# Nanobody variants against a bacterial plasmid stabilization protein

The target was a plasmid stabilization system protein from bacteria. Its binding site lay mostly on helices, with a small contribution from a strand, and mixed acidic side chains with aromatic and aliphatic ones.

Target sequence: MKYNVFFLSDAEEDLYEIFNYKAKNDSVIKADKLLNNIEEVCKSLSNLPNKGHIPPELECISILDYKEIHHLPYRIIYQIINNNVYIHCILDGRRDIQEILLHRLLR

Starting nanobody (VHH): EVQLVESGGGLVQPGRSLTLSCAASGFAFSLYNMGWYRQAPGKQRELVAAISDGGTYYADSVKGRFTISRDNAKNSIYLQMNSLRPEDTALYYCAAARPYVPKELYWGQGTQVTVSS

This is the structural model for those sequences.
């Protein structure tokens, strides 16, 4: 069964920030390639929605309904509801993102 | 440097045809959704036609008369405008957008289309 993958507004903003940083510090062409790779990883969830793991930051506080996959160094946090995958966060995993995750997901 | 350069505008009589072209550079063209917008004097810019991996879109006012196409090998899109009407008079803009980053639109300078007797 194929799932629909949606980028939520927070995730779209994350992609915008990633694009702009890469385009400014490298090139628009390289930013396009980076975003394409991230987007393809996200879209692979349509076939394998359960391949991610529970983020440790959420698991340790017993929040178990989110999953994580990655395109290093980026961590991609998503949620499965019915036949849909919702991409919530696309964040640089080299940074401490615990506060961002809790603020966005537990509101 | 990102560039979108439109051409093919002009003055034509009602009922005639024009083909607009847009040449793109400075970005990974095949990854973008492309479109044509127009702005008539005193009006807001409106989407006329768009083309993406999922297909094409046309505004109701141009459906059946206008055809958008793209050639990824030439980094170009086209707008075939048939059965032109005075109401089609506008400055026509080429635009490019990432599918999941709607805030980032690249715009051309525009090409004027004037439909008059």
């Amino acid at each position: 069964m194929k799932y629909n993958v949606f980028f939520l507004s927070d995730a779209e903003e994350d992609l915008y920030e990633i694009f702009n940083y890469k385009a400014k510090n490298d090139s628009v062409i390289k930013a396009d390639k980076l975003l394409n790779n991230i987007e393809e990883v996200c879209k692979s969830l349509s076939n394998l929605p359960n391949k991610g793991h529970i983020p440790p930051e959420l698991e340790c506080i017993s929040i178990l309904d989110y999953k994580e996959i990655h395109h290093l160094p980026y961590r991609i946090i998503y949620q499965i509801i019915n036949n849909n995958v919702y991409i919530h966060c696309i964040l640089d995993g080299r940074r401490d993102i615990q506060e961002i995750l809790l603020h966005r997901l537990l509101r | 440097e990102v560039q979108l350069v439109e051409s093919g505008g002009g003055l034509v009589q009602p009922g005639r045809s024009l083909t607009l072209s847009c040449a793109a550079s400075g970005f990974a063209f095949s990854l973008y959704n492309m479109g044509w917008y127009r702005q008539a004097p005193g009006k807001q810019r409106e989407l006329v036609a768009a083309i993406s991996d999922g297909g094409t879109y046309y505004a109701d006012s141009v459906k059946g008369r206008f055809t958008i196409s793209r050639d990824n090998a030439k980094n170009s899109i086209y707008l075939q405008m048939n059965s032109l009407r005075p109401e089609d008079t506008a400055l026509y803009y080429c635009a490019a957008a990432r599918p999941y980053v709607p805030k980032e639109l690249y715009w051309g300078q525009g090409t004027q289309v004037t439909v008059s007797s």

All structures and outcomes here were predicted by computation, and none was checked by experiment. Numbering is sequential along each chain and follows no antibody scheme. Each variant carried mutations in the nanobody and was compared with its parent, the best design so far, called the incumbent.

## L31S

This CDR1 mutation was predicted to be harmless but no help, so the starting design stayed the incumbent. Leu31 had rested against target Asp32 and Asn36. Serine instead hydrogen-bonded to Asn36, while binder Arg98 gained contacts with target Phe19, Leu35 and Asn36. These gains may have offset the lost packing.

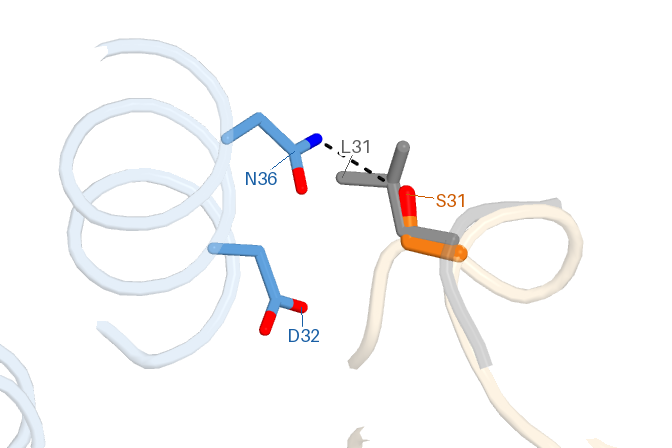
L31S is shown with the old side chain in gray, the new one in orange, and target Asp32 and Asn36 in blue. Only one of the repeated predictions is pictured each time, with dashes for its possible hydrogen bonds; the text counts only contacts that most of the models share.

## Y100F

The variant was a poorer predicted binder and was dropped. In CDR3, phenylalanine lay against target Phe7 and Glu39 just as Tyr100 had, and binder Arg98 added a hydrogen bond to the backbone of target Asp32. The contacts did not explain the decline, although tyrosine's hydroxyl may better suit this partly charged surface.

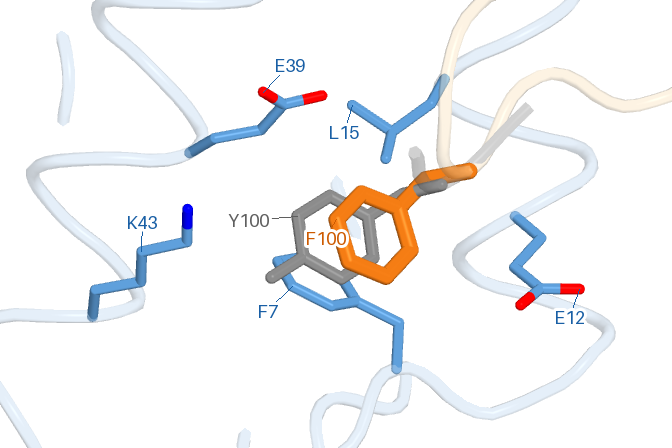
Y100F is shown with target Phe7, Glu12, Leu15, Glu39 and Lys43.

## Y100L+V101K

The predicted effect of this pair was strongly negative. Binder Tyr100 had contacted target Phe7 and Glu39, and binder Val101 had covered target Leu15 and Tyr16, but the variant could not be placed reliably. Losing the ring, bringing a charge onto a hydrophobic patch, or both could have been responsible.

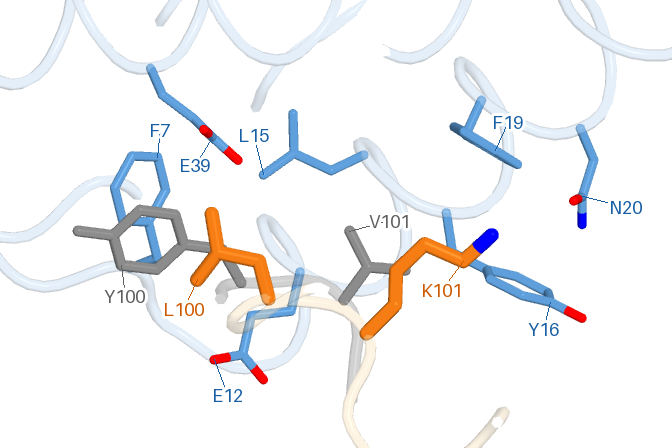
Y100L+V101K appears among target residues including Phe7, Leu15, Tyr16 and Glu39.

## R98K

Lysine at this CDR3 position was predicted to be very harmful. Arg98 had formed salt bridges with target Asp32 and Glu39, and without it no dependable binding arrangement emerged. Positive charge alone was apparently insufficient: lysine is shorter and lacks the broad guanidinium group that lets arginine engage separate carboxylates.

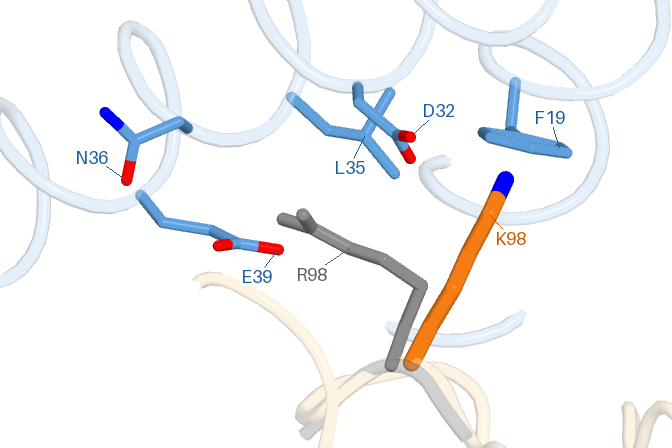
R98K is overlaid on the incumbent's pose near target Asp32, Asn36 and Glu39.

## Y32E

This variant was a far poorer predicted binder. The binder's Tyr32, in CDR1, had leaned on and hydrogen-bonded to the target's Asp32. With glutamate, the model of the complex became uncertain, plausibly because a ring bearing a hydrogen-bond donor had given way to an acid facing another acid.

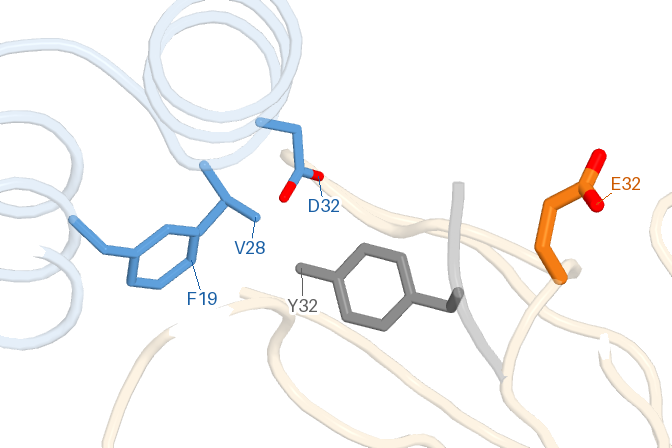
Y32E is overlaid on the incumbent's pose beside target Phe19, Val28 and Asp32.

## Y106M

The predicted effect was neutral, and the incumbent stood. Tyr106, in CDR3, had only grazed target Phe19 and Val28, and methionine made no persistent contact. The tyrosine probably contributed little that could be lost.

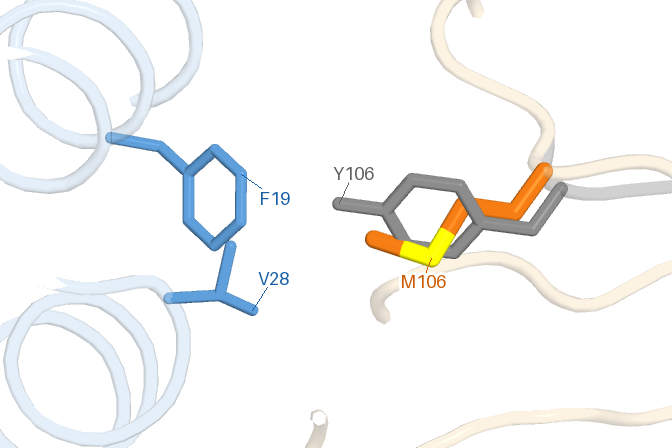
Y106M is shown with target Phe19 and Val28.

## Y106F

Phenylalanine was predicted to be helpful, and this variant became the incumbent. Where tyrosine had made only glancing contact, Phe106 settled against target Phe19. Removing the hydroxyl may have let the ring sit more snugly on this nonpolar patch, a fit that flexible methionine had not achieved.

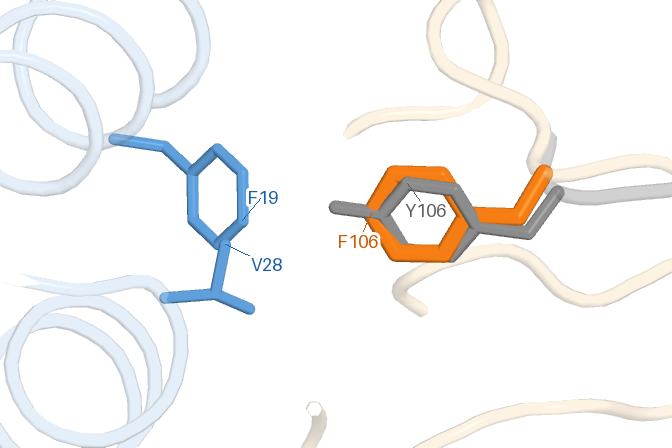
Y106F is shown beside target Phe19 and Val28.

## Y32R

The mutation had a large negative predicted effect. Arginine might seem a natural partner for target Asp32, yet replacing the binder tyrosine that hydrogen-bonded to it left no trustworthy model of the complex. Since both charges fared badly here, the position probably depended on tyrosine's shape and neutral hydroxyl.

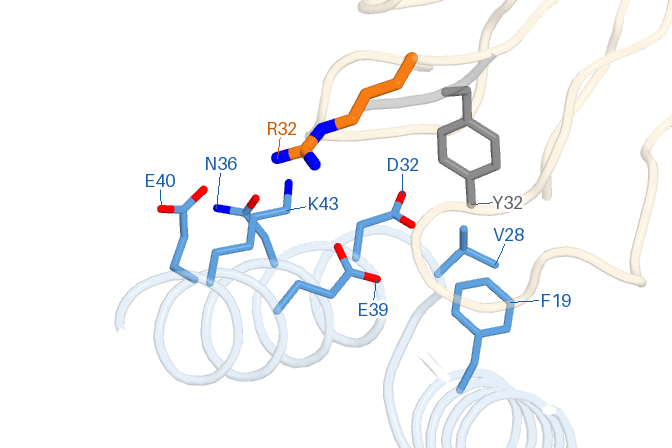
Y32R is overlaid on the incumbent's pose near target Phe19, Val28, Asp32 and Asn36.

## Y100D+V101L

Together, these mutations were predicted to be very harmful. The original residues had contacted target Phe7, Glu39, Leu15 and Tyr16, whereas the variant's placement was unresolved. Aspartate removed a ring and may have repelled Glu39, while leucine may have crowded the space that valine filled. Their effects could not be separated.

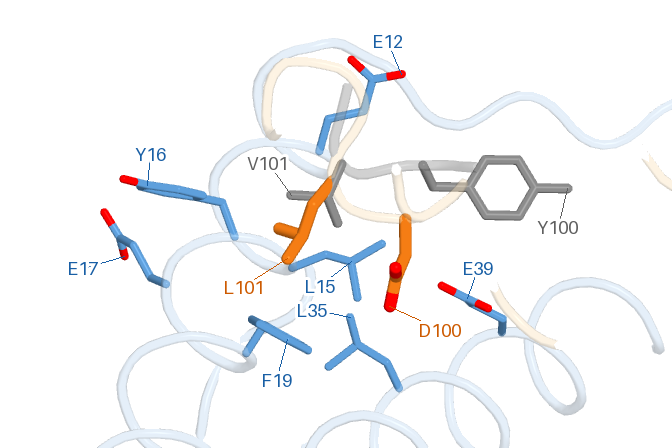
Y100D+V101L is overlaid on the incumbent's pose near target Glu12, Leu15, Tyr16 and Glu39.

## R98Q

Glutamine made the nanobody a much poorer predicted binder, with no reliable position on the target. It can donate hydrogen bonds, but being neutral it could not reproduce arginine's salt bridges to target Asp32 and Glu39, a likely part of the penalty.

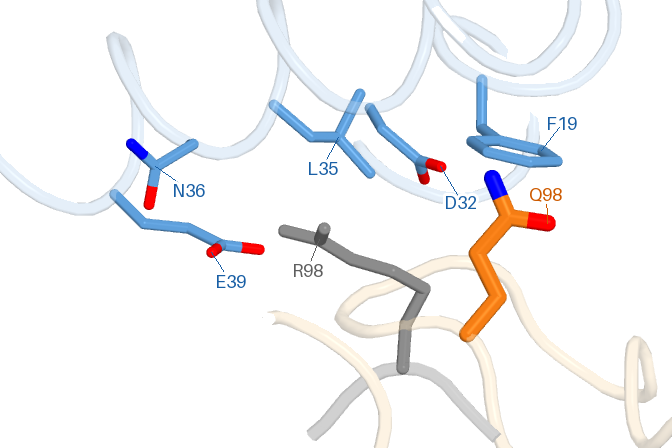
R98Q is overlaid on the incumbent's pose beside target Asp32, Asn36 and Glu39.

## A28S

This CDR1 mutation was predicted to be harmless, but brought no gain and was not kept. Serine retained alanine's packing and backbone hydrogen bond with target Asp32 and added a side-chain hydrogen bond to it. Such a bond may yield little when both partners must give up water to form it.

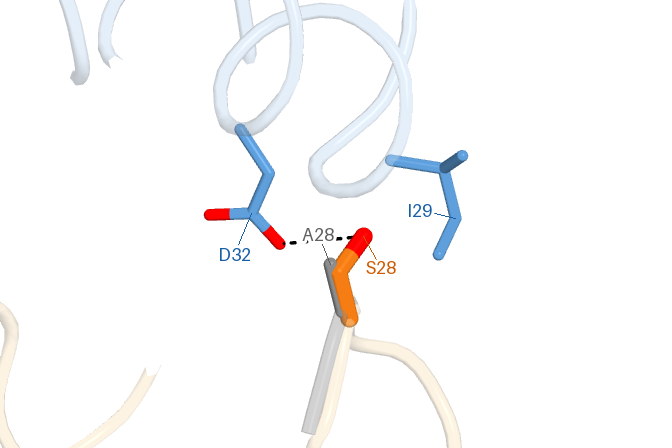
A28S is shown with target Ile29 and Asp32.

## A28W+L31S

The pair gave a better predicted binder and joined Y106F in the incumbent. Trp28 kept the backbone hydrogen bond and packing with target Asp32 and extended to target Lys33. Ser31 traded leucine's packing for a hydrogen bond to target Asn36, and binder Arg98 gained contacts with target Phe19 and Asn36.

L31S alone had been neutral in the starting design, which suggested that tryptophan's broad surface mattered. However, A28W was never tried alone, so the mutations may have cooperated.

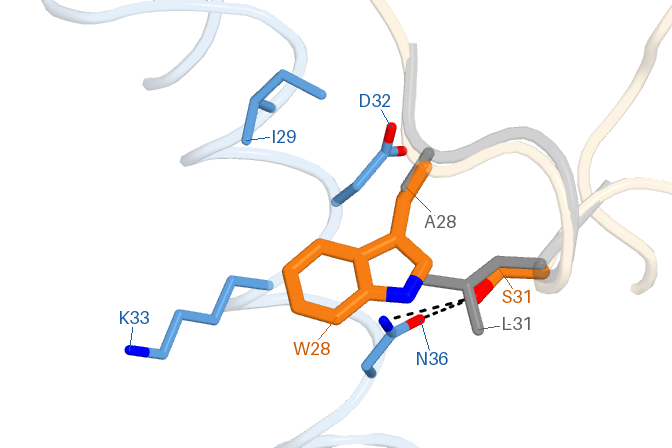
A28W+L31S appears with target Ile29, Asp32, Lys33 and Asn36.

## E104I

The predicted effect was positive, and this CDR3 mutation was carried forward. Glu104 had lain against target Tyr16 and Phe19, but isoleucine made no lasting contact itself. Instead, binder Leu105 took over those rings, while binder Lys103 lost its salt bridge to target Glu13. The benefit therefore seemed indirect, perhaps a loop adjustment that presented a hydrophobic side chain to the aromatic patch in place of an acid.

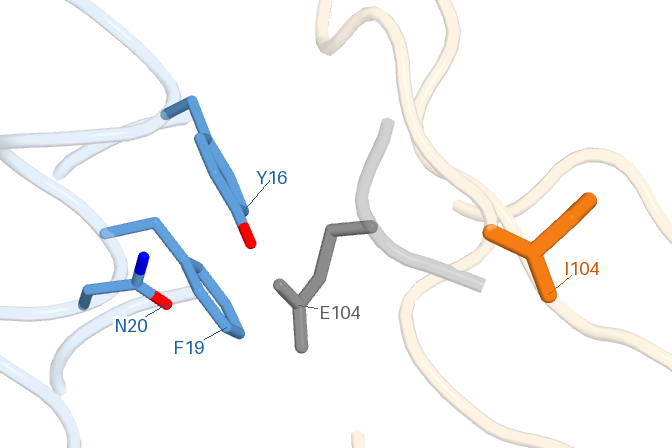
E104I is shown with target Tyr16, Phe19 and Asn20.

## R98D

Aspartate was predicted to be severely harmful. In the incumbent, Arg98 touched target Phe19 and Leu35, hydrogen-bonded to Asn36, and bridged Asp32 and Glu39. The variant yielded no credible complex, as might be expected for a short, negative side chain facing those acids.

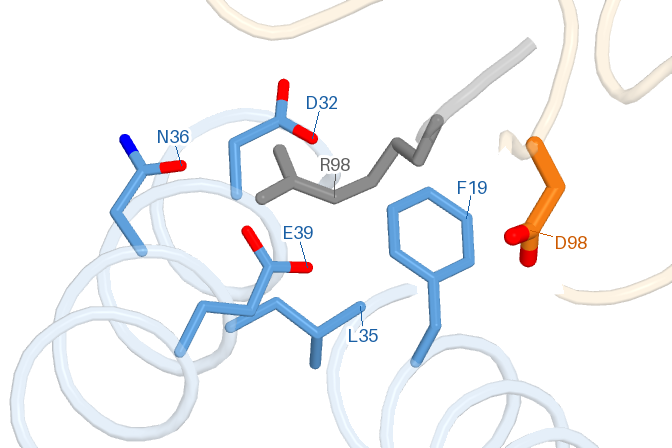
R98D is overlaid on the incumbent's pose with target Phe19, Asp32, Leu35, Asn36 and Glu39.

## R98L

This variant was a far poorer predicted binder. Leucine preserved the packing against target Phe19 and Leu35 but lost arginine's salt bridges and hydrogen bond. Binder Ser31 also lost its bond to target Asn36, and binder Val101 left target Leu15, although binder Trp28 gained contact with Asn36. Nonpolar packing at position 98 appeared unable to replace the polar network.

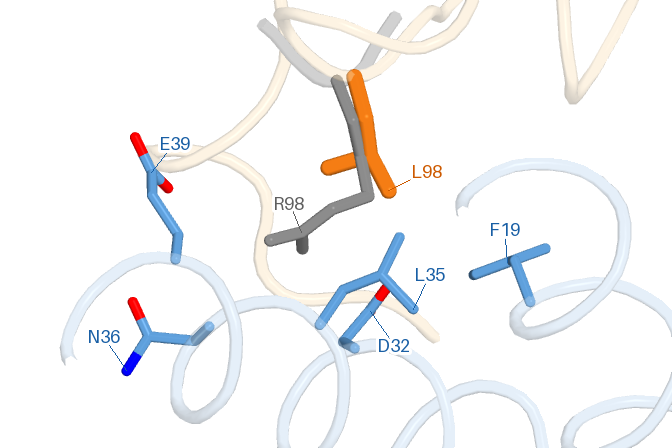
R98L is shown with target Phe19, Asp32, Leu35, Asn36 and Glu39.

## K103D+F106Y

The combined predicted effect was strongly negative. Binder Lys103 had rested on target Tyr16, and binder Phe106 on target Phe19 and Val28; afterwards, the binding geometry was uncertain. Restoring tyrosine undid an earlier gain, and aspartate may have been repelled by target Glu12 or Glu13, but neither mutation could be assigned the whole loss.

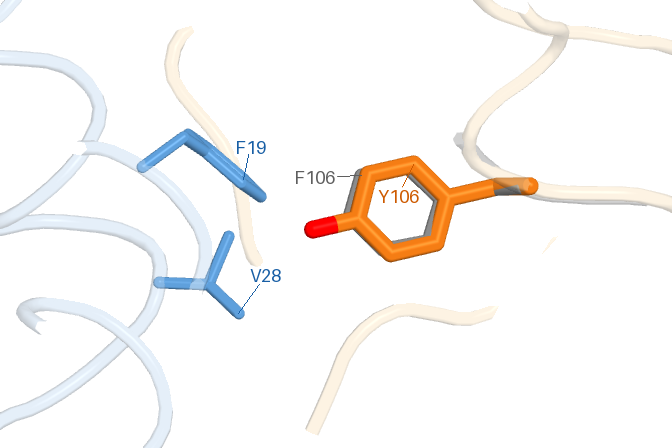
The F106Y mutation is overlaid on the incumbent's pose beside target Phe19 and Val28.

## Y100G

Removing this side chain was predicted to be very harmful. Tyr100 had spanned target Phe7, Glu39 and Lys43, whereas glycine merely brushed Glu12 and Leu15. A new contact between binder Trp28 and target Asn36 did not compensate. Lost packing was the likely cause, perhaps compounded by a more flexible loop.

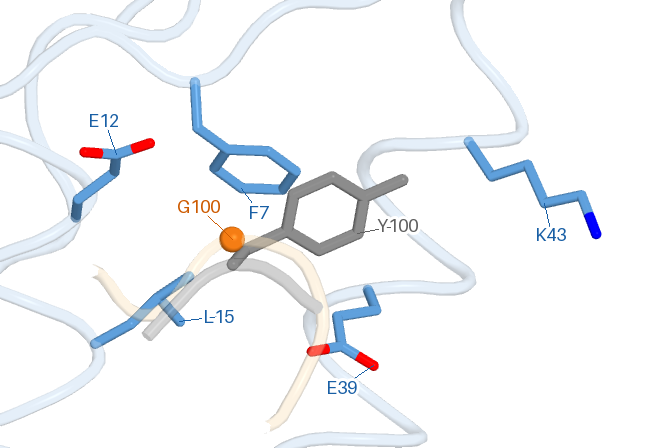
Y100G appears with target Phe7, Glu12, Leu15, Glu39 and Lys43.

## R98I

Isoleucine gave a much poorer predicted binder, and the incumbent was retained. The variant could not be positioned with confidence. Like leucine, isoleucine had no means of replacing arginine's polar bonds to target Asp32, Asn36 and Glu39, which probably accounted for the loss.

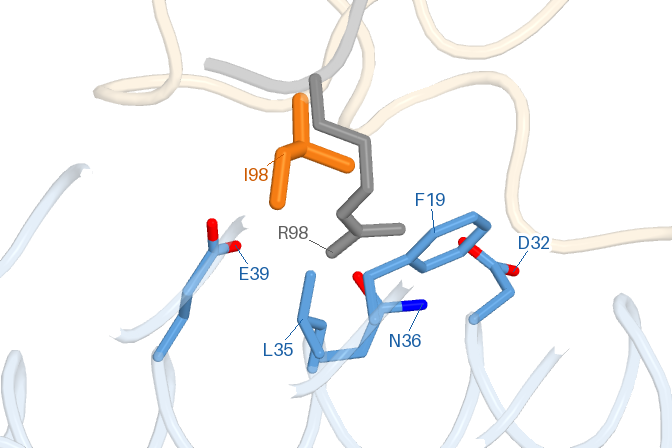
R98I is overlaid on the incumbent's pose near target Asp32, Leu35, Asn36 and Glu39.

## A28W+L31S+E104I+Y106F

The last incumbent carried these mutations and was the best design overall. It was a far better predicted binder than the start, with a confidently modelled interface.

Final sequence: EVQLVESGGGLVQPGRSLTLSCAASGFWFSSYNMGWYRQAPGKQRELVAAISDGGTYYADSVKGRFTISRDNAKNSIYLQMNSLRPEDTALYYCAAARPYVPKILFWGQGTQVTVSS

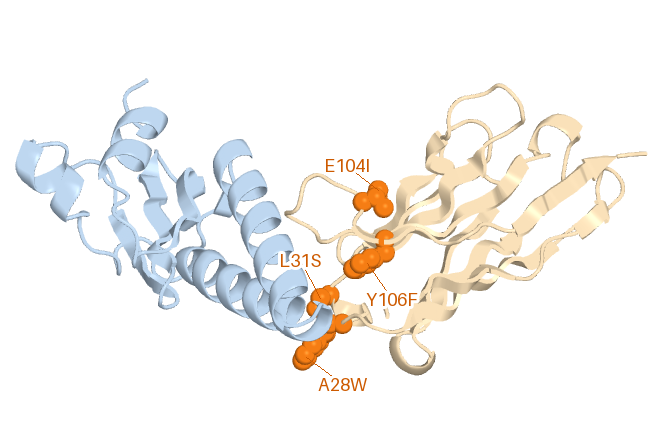
The whole final complex is shown with the target in pale blue, the binder in pale orange, and side chains that differ from the start as orange spheres.

## What this target wanted from a binder

The predictions favored arginine at binder position 98, joining target Asp32, Asn36 and Glu39 while lying against Phe19 and Leu35. They also favored tyrosine at binder position 32, hydrogen-bonded to target Asp32, and at position 100, across target Phe7, Glu39 and Lys43.

Around this core, the preferred design covered target Leu15, Tyr16, Phe19 and Val28 with nonpolar side chains: binder Val101, Leu105 and Phe106, plus framework Val2. Isoleucine was preferred to glutamate at 104, apparently for its effect on the loop. In CDR1, bulky Trp28, which finally lay on target Ile29 and Asp32, was favored together with small, polar Ser31.

The predictions argued against replacing Arg98, even with lysine, putting a charge at binder position 32, or trimming Tyr100. Lysine at 101 and aspartate at 103 were suspect, though tried only alongside other mutations. Aromatic hydroxyls had to be judged by their surroundings: the models preferred one at position 100, beside charged residues, and none at 106, against a nonpolar patch.